# Shaping a minibinder against an ArsR-type helix-turn-helix domain

The target is an ArsR-type helix-turn-helix domain protein from Spirochaetia, a member of a family known for binding DNA.

Target sequence: MHSPVEDCKALADNTRYDIVRLLLEHECCVGCLSRRLGVTISAISQHLKVLKEVDLVISEKRGYYTHYTVDRSRLVEMGESLISLAQTKRELSSCTHMERRRHQCSKKEEMGCISSKRTT

The binder is a 68-residue minibinder, which starts as: PSKEEIAEIMIEILRQALDSGDKELAEIVVQAFADYFTENLGAEDLQSEAFQQVFSLMEELEEFIESQ

The two are predicted to dock like this:
């Protein structure tokens, strides 16, 4: 099982992101990725290792060559994790030293205090 | 065998593939070794002097393949 931080680290590289994009369009061996991206085979191999460690890339041997594809379900799962993070609920009383910096509406449980003047 | 011993064997195979001048052999060797790196090496292994020499020879073999 992989943490969202590990997932983000795996995609936090321009080349690895481009590898994922190419593999969503095509099944490729290391040689194909190297030619399309203008990156050495050794560098592609290193990037593929990182992507495999988070289960984003799947390998399959076809004769002498290994071909790679993206696990789309895994990529969707990564995206859902980010959406979930963005939906983190805000605590109703966040900082005791910031009295008066944020409105604290006595009716926030009822109305949500959308307008600064509605209750005054 | 140790990873250093594996690297030394890989160096010999890469040199023989370069000396052969055979494009199909070169492609097979490069692909097989790239697969080995993807499946077996961590970042620490890739910093070793032995594997740096392997990478250098692979780049030479890649250049040979492209020149054909």
């Amino acid at each position: 099982m992989h943490s969202p931080v590990e997932d983000c680290k795996a995609l936090a590289d321009n080349t690895r992101y481009d590898i994922v994009r190419l593999l969503l369009e095509h099944e490729c061996c290391v040689g194909c990725l190297s030619r399309r991206l203008g990156v050495t085979i050794s560098a592609i191999s290193q990037h593929l290792k990182v992507l495999k460690e988070v289960d984003l890339v799947i390998s399959e041997k076809r004769g002498y060559y290994t071909h790679y594809t993206v696990d789309r379900s895994r990529l969707v799962e990564m995206g859902e994790s980010l959406i979930s993070l963005a939906q983190t609920k805000r605590e109703l009383s966040s900082c005791t030293h910031m009295e008066r910096r944020r409105h604290q509406c006595s009716k926030k449980e009822e109305m949500g205090c959308i307008s600064s003047k509605r209750t005054t | 065998p140790s990873k250093e011993e594996i690297a030394e064997i890989m160096i010999e195979i890469l040199r023989q593939a370069l000396d052969s001048g055979d494009k199909e052999l070169a492609e097979i060797v490069v692909q097989a070794f790239a697969d080995y790196f993807t499946e077996n090496l961590g970042a620490e292994d890739l910093q070793s002097e032995a594997f740096q020499q392997v990478f250098s020879l692979m780049e030479e073999l890649e250049e040979f393949i492209e020149s054909q």

The site on the target includes helical residues V30, G31 and R35, a stretch running from T40 along a helix to E53, and S59, Y64, Y65, T66 and Y68 in the strands and an adjoining loop. Every structure and binding outcome here comes from computation, not measurement. Each mutant is made from, and compared with, the best design so far, called the working design.

## E59D/E62G

Q: The starting design has no reliable placement on the target, so binder E59 and E62, both in helix 4, have no contacts to describe. Does E59D/E62G help or hurt?

A: It helps, by prediction, and becomes the working design. D59 rests against target T40 and hydrogen-bonds to the side chain and backbone of S42, while G62 only grazes target I41. A short carboxylate plausibly suits the start of this target helix, where backbone NH groups are exposed, but the two mutations share the credit.

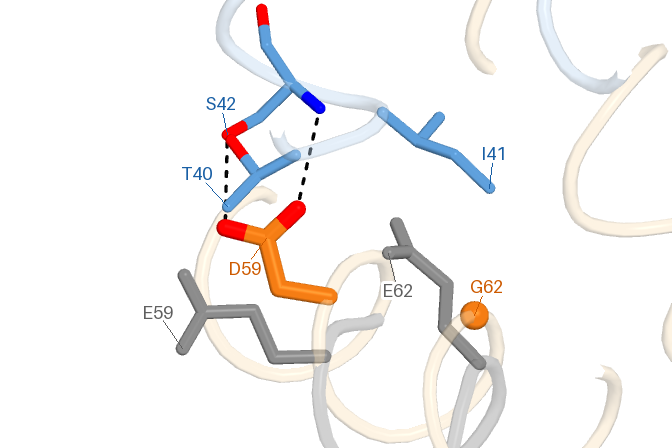
E59D/E62G beside target T40, I41 and S42, with old side chains in gray, new ones in orange and target residues in blue. Dashes in these pictures mark polar contacts in a single prediction; a bond that most other predictions lack is treated as absent in the text.

## I28M/V30L

Q: In binder helix 2, I28 lies against target Y64 and V30 against target I41. What does I28M/V30L do to binding?

A: Decline, as modelled. The binder no longer settles convincingly on the target. Both mutations replace compact, β-branched side chains with longer ones that may fit less well, though either could be responsible.

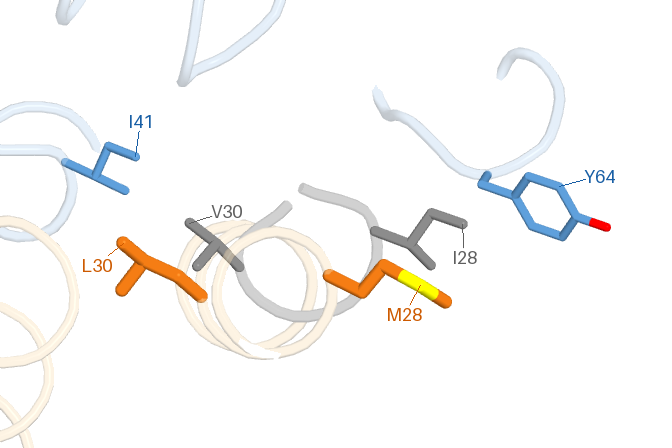
I28M/V30L with target I41 and Y64.

## L46I

Q: Binder L46, in helix 3, leans on target Q46 and K49. Would you keep L46I or drop it?

A: Either way; predicted binding hardly shifts, so leucine stays. Isoleucine only brushes those two residues, which suggests that leucine's contact contributes little.

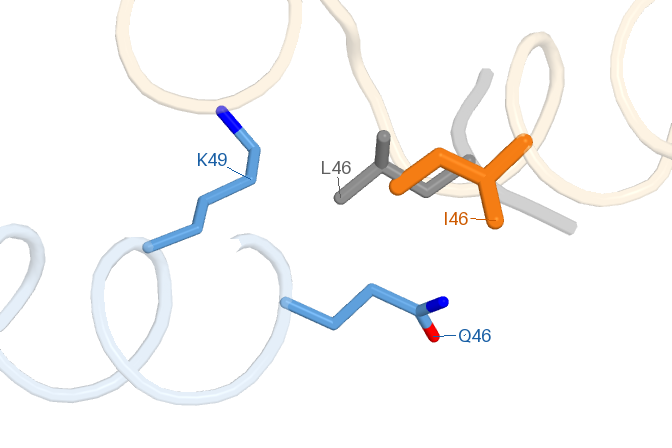
L46I with target Q46 and K49.

## A34Y/L46M

Q: Binder A34, in helix 2, touches target V30, and its backbone hydrogen-bonds to target S45. Binder L46 still meets target Q46 and K49. After A34Y/L46M, does the binder hold on more or less avidly?

A: Much less avidly, the prediction says, and no dependable pose remains. A tyrosine ring probably cannot fit where a methyl group sat, although methionine's part is not separated out.

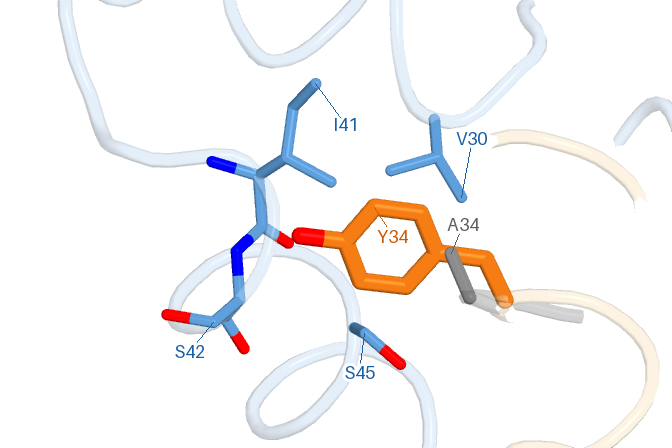
A34Y laid onto the earlier design's pose, with target V30, I41, S42 and S45.

## Q31I

Q: Binder Q31, in helix 2, sits against target Y65. Would Q31I be worth adopting?

A: Not especially; computed binding barely changes, and glutamine stays. Isoleucine meets the same tyrosine. Polar links appear elsewhere, including a salt bridge from binder E27 to target R35, yet bring no clear gain.

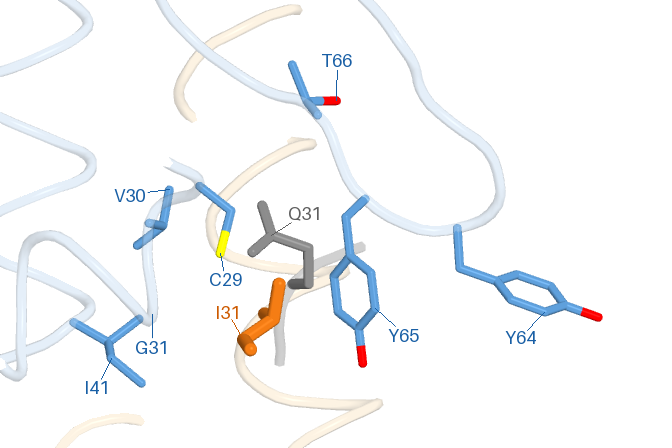
Q31I with target C29, V30, G31 and Y65.

## A34R

Q: Return to binder A34, nestled by target V30 and S45. How does A34R change binding?

A: It severely erodes predicted binding, and the binder loses its defined placement. Here the mutation acts alone. As with tyrosine, the likely trouble is bulk where the binder's helix comes close to the target.

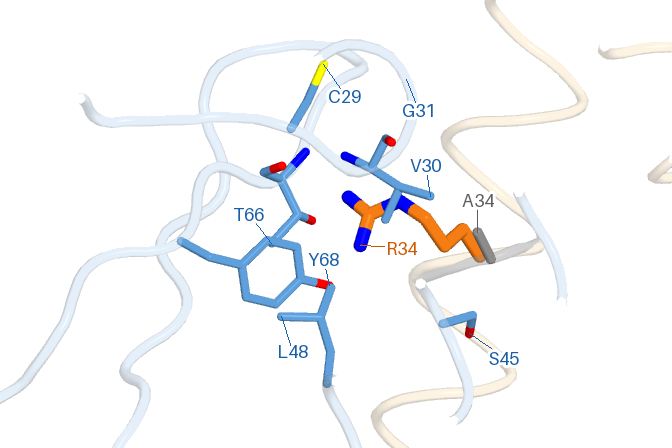
A34R laid onto the earlier design's pose, with target V30, S45, L48 and Y68.

## T38V

Q: Binder T38, in helix 2, hydrogen-bonds to target S45 and contacts L48, K52 and Y68. Does T38V help or hurt?

A: It is predicted to help, and joins the working design. Valine fits against target S45, L48 and Y68, and its backbone hydrogen-bonds to K49. Binder F37 also gains contact with target S45 and Q46, though binder A34 loses its hydrogen bond. Trading a hydroxyl for a methyl preserves the shape and probably suits the nonpolar surface of the target's leucine and tyrosine.

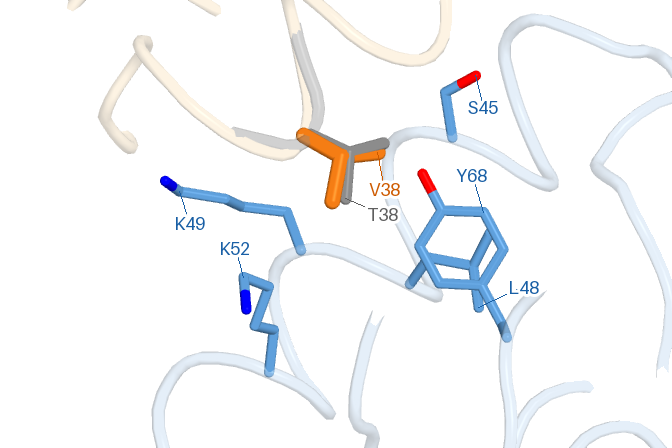
T38V with target S45, L48, K49, K52 and Y68.

## L41A/D59A

Q: The backbone of binder L41, in a loop, hydrogen-bonds to target K49. Binder D59 touches target T40 and hydrogen-bonds to I41 and S42. What verdict describes L41A/D59A?

A: Decline, and a steep one in the prediction, with no trustworthy pose left. Alanine cannot replace the aspartate's hydrogen bonds, and losing leucine may loosen the loop. The pair does not reveal which matters more.

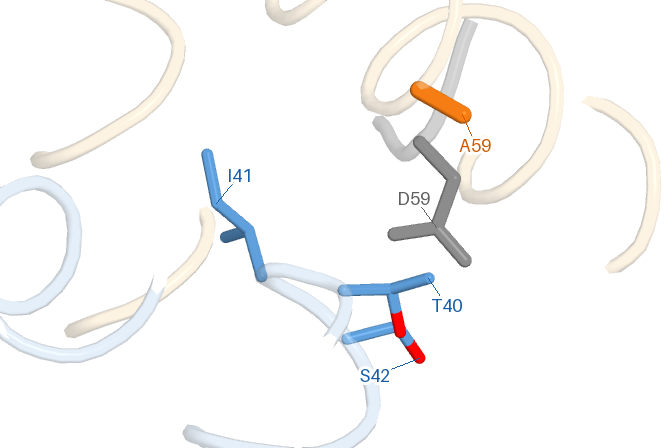
D59A with target T40, I41 and S42.

## E27W/D59N

Q: Binder E27, in helix 2, only skims target Y65, while binder D59 bonds to the backbone of target I41 and S42 and to the serine's side chain. Keep E27W/D59N or drop it?

A: Drop it; modelled binding suffers. Tryptophan spreads over target G31, R35 and I41, and binder E66 loses contact with R35. Asparagine hydrogen-bonds to target T40 and S42 but gives up the backbone bonds. A neutral amide may cap that helix less well, although the tryptophan could also be at fault.

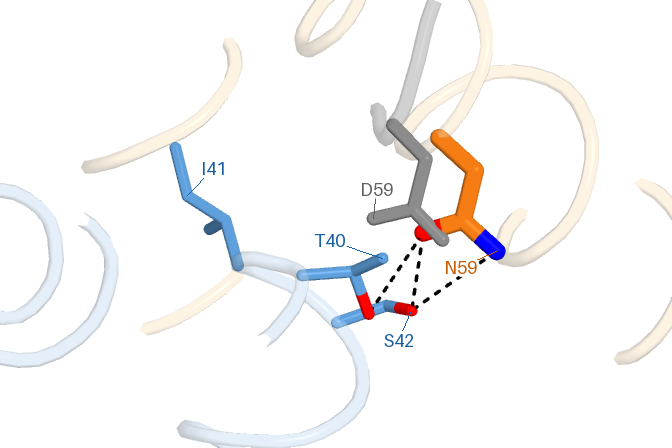
D59N with target T40, I41 and S42.

## L46F

Q: Binder L46 now contacts only target Q46. After L46F, is binding more or less avid?

A: More avid, by computation, and F46 is carried forward. The ring spans target S45, Q46 and K49. Binder A43 gains a backbone hydrogen bond to target E53, while binder F37 and E39 give up some packing. A broad ring seems to cover this helix face better than leucine or isoleucine.

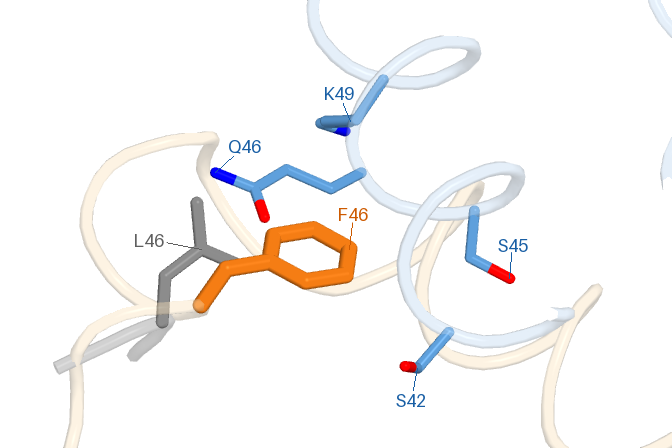
L46F with target S42, S45, Q46 and K49.

## V29I/D35A

Q: In binder helix 2, V29 makes no lasting contact with the target, whereas D35 hydrogen-bonds to target T66 and Y68. Would V29I/D35A be worth adopting?

A: Yes, predicted binding improves, and both enter the working design. I29 stays off the target, and A35 scarcely reaches T66 and Y68. Elsewhere, binder E27 pairs with target R35, binder I28 meets target Y64, and binder D59 bonds to the backbone of target I41. Perhaps burying the aspartate cost more than its hydrogen bonds repaid, or isoleucine steadies the binder's fold; neither is tested alone.

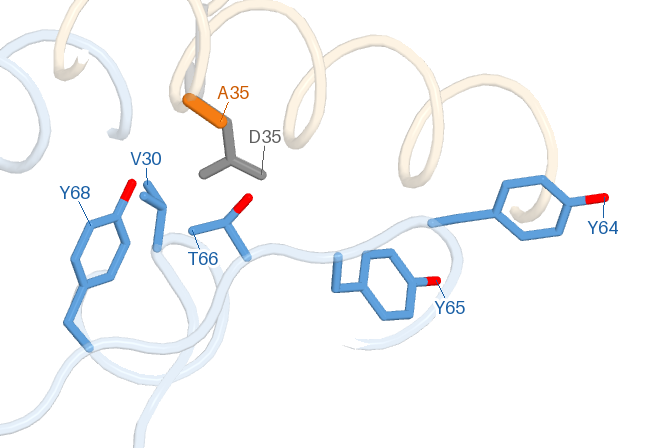
D35A with target V30, Y65, T66 and Y68.

## E27D

Q: Binder E27 now forms a salt bridge with target R35 and lies against target Y65. How does E27D change binding?

A: It boosts computed binding, and the working design takes it up. Aspartate gives up the salt bridge but hydrogen-bonds to Y65 while still resting on it. Binder Q31 also gains a hydrogen bond to the backbone of target G31. The shorter side chain may let this end of the helix seat more closely.

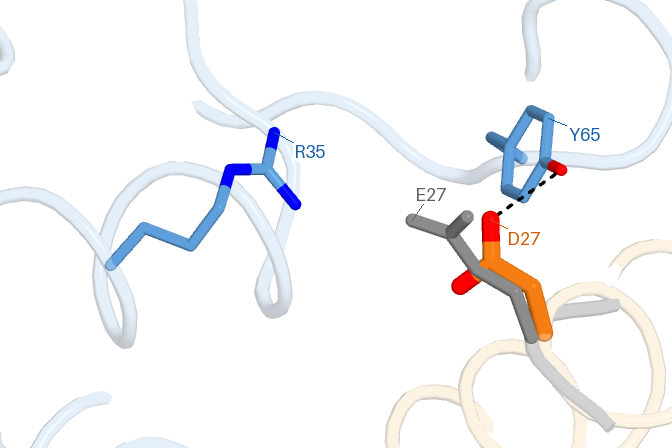
E27D with target R35 and Y65.

## I28D

Q: Binder I28 nestles against target Y64 and Y65. Does I28D help or hurt?

A: It hurts predicted binding greatly. Aspartate hydrogen-bonds to Y65 but loses the packing on both rings, and neighboring binder D27 and Q31 each lose an interaction. One polar bond appears to be poor compensation for nonpolar contact with two tyrosines.

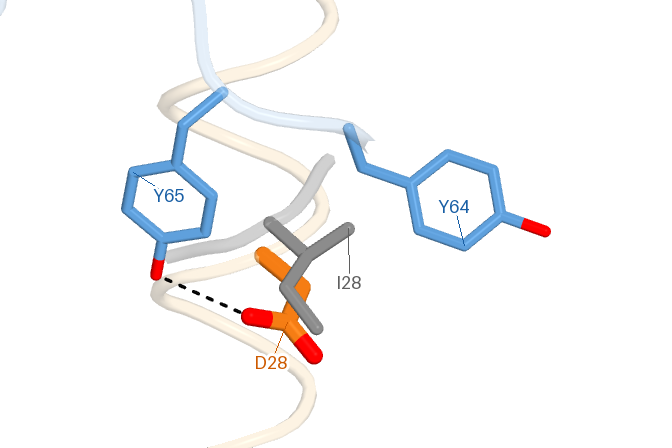
I28D with target Y64 and Y65.

## D27Y

Q: Binder D27 both touches and hydrogen-bonds to target Y65. What follows from D27Y?

A: Decline, according to the prediction. Tyrosine lies on target G31 and Y65 without the hydrogen bond, and binder E66 loses its packing on target R35, as it did in the mutant carrying tryptophan at 27. A large ring here may nudge the binder out of position.

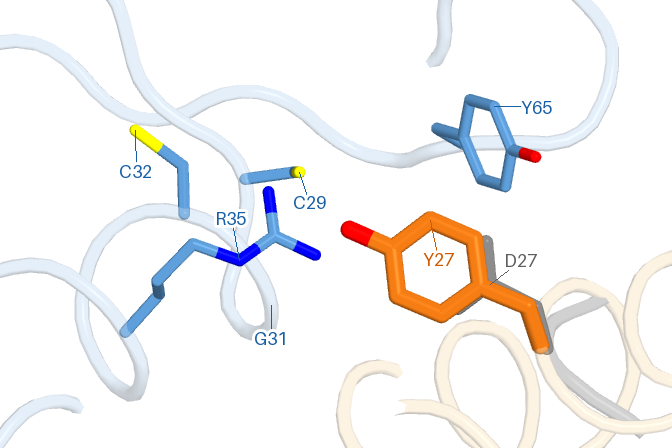
D27Y with target G31, R35 and Y65.

## Q31F

Q: Binder Q31 now contacts target C29 and Y65 and hydrogen-bonds to the backbone of target G31. Keep Q31F or drop it?

A: Drop it; predicted binding suffers badly. Phenylalanine touches target V30, G31, I41 and Y65 but cannot make the hydrogen bond. Binder I28 loses target Y65, and binder D59 its bond to target I41. Isoleucine was tolerated in an earlier working design, so the ring's bulk is a likelier cause than lost polarity alone.

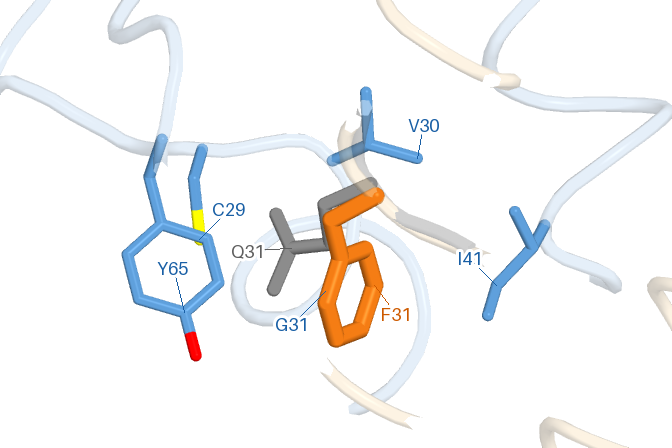
Q31F with target C29, V30, G31, I41 and Y65.

## F55L

Q: Binder F55, in helix 4, rests on target S42. After F55L, is binding more or less avid?

A: Apparently neither; modelled binding looks unchanged, and phenylalanine stays. Leucine reaches the same serine, suggesting that a ring is not needed. Near target E53, binder A43 loses its hydrogen bond while binder E44 escapes a like-charge encounter, changes that may offset each other.

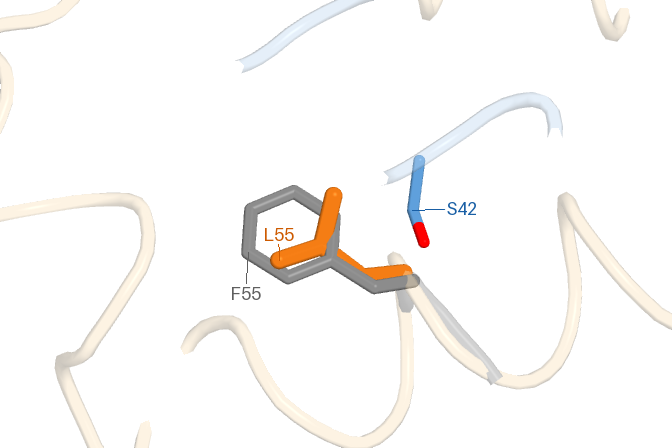
F55L with target S42.

## A34V

Q: Binder A34 still sits against target V30. Would A34V be worth adopting?

A: No, predicted binding declines. Valine touches target V30 and S45, but binder V38 loses target S45 and Y68 while picking up K52, and binder Q31 loses its hydrogen bond. Even two extra methyl groups seem to shift the helix, consistent with the tyrosine and arginine mutants.

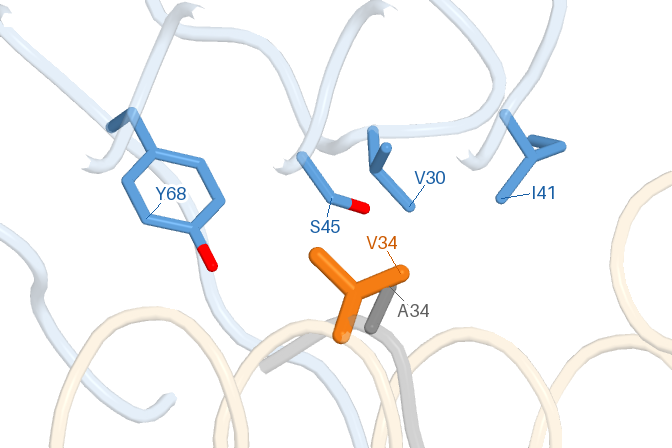
A34V with target V30, I41, S45 and Y68.

## What this target wants from a binder

The best design overall carries E27D/V29I/D35A/T38V/L46F/E59D/E62G. It has a confidently modelled interface and is predicted to bind far better than the start.

Its sequence is: PSKEEIAEIMIEILRQALDSGDKELADIIVQAFAAYFVENLGAEDFQSEAFQQVFSLMDELGEFIESQ

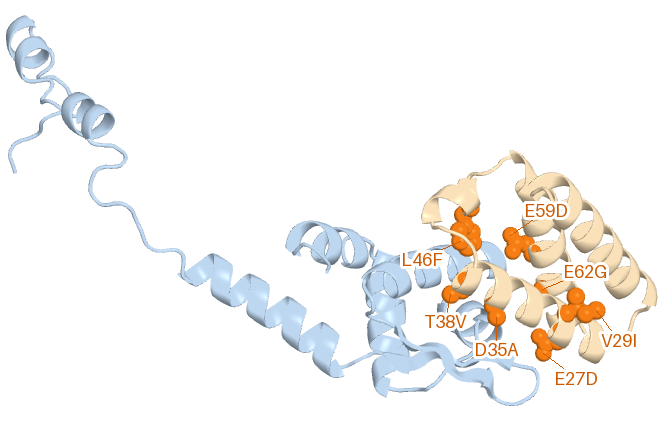
The final complex, with the target in pale blue, the binder in pale orange and side chains that differ from the start as orange spheres.

The predictions favor a close fit along binder helix 2. That means a short hydrogen-bonding acid at 27 for target Y65, a nonpolar isoleucine at 28 for target Y64 and Y65, and valine at 38 for target L48 and Y68. Position 34 does best as alanine, and 31 accepts glutamine or, in an earlier design, isoleucine. Valine at 30 covers target I41, while alanine at 35 is supported only alongside isoleucine at 29.

Beyond that helix, they favor an aromatic ring at binder 46 across target S45, Q46 and K49, and either phenylalanine or leucine at 55. Aspartate at 59 appears well suited to target T40, I41 and S42, though it is never changed alone. Binder E39 and E66 form salt bridges with target K52 and R35, whose value is untested.

The predictions argue against enlarging binder 34, putting an acid at 28, or placing large rings at 27 or 31. On this surface, a mutation that adds contacts can still lower predicted binding when it unsettles its neighbors.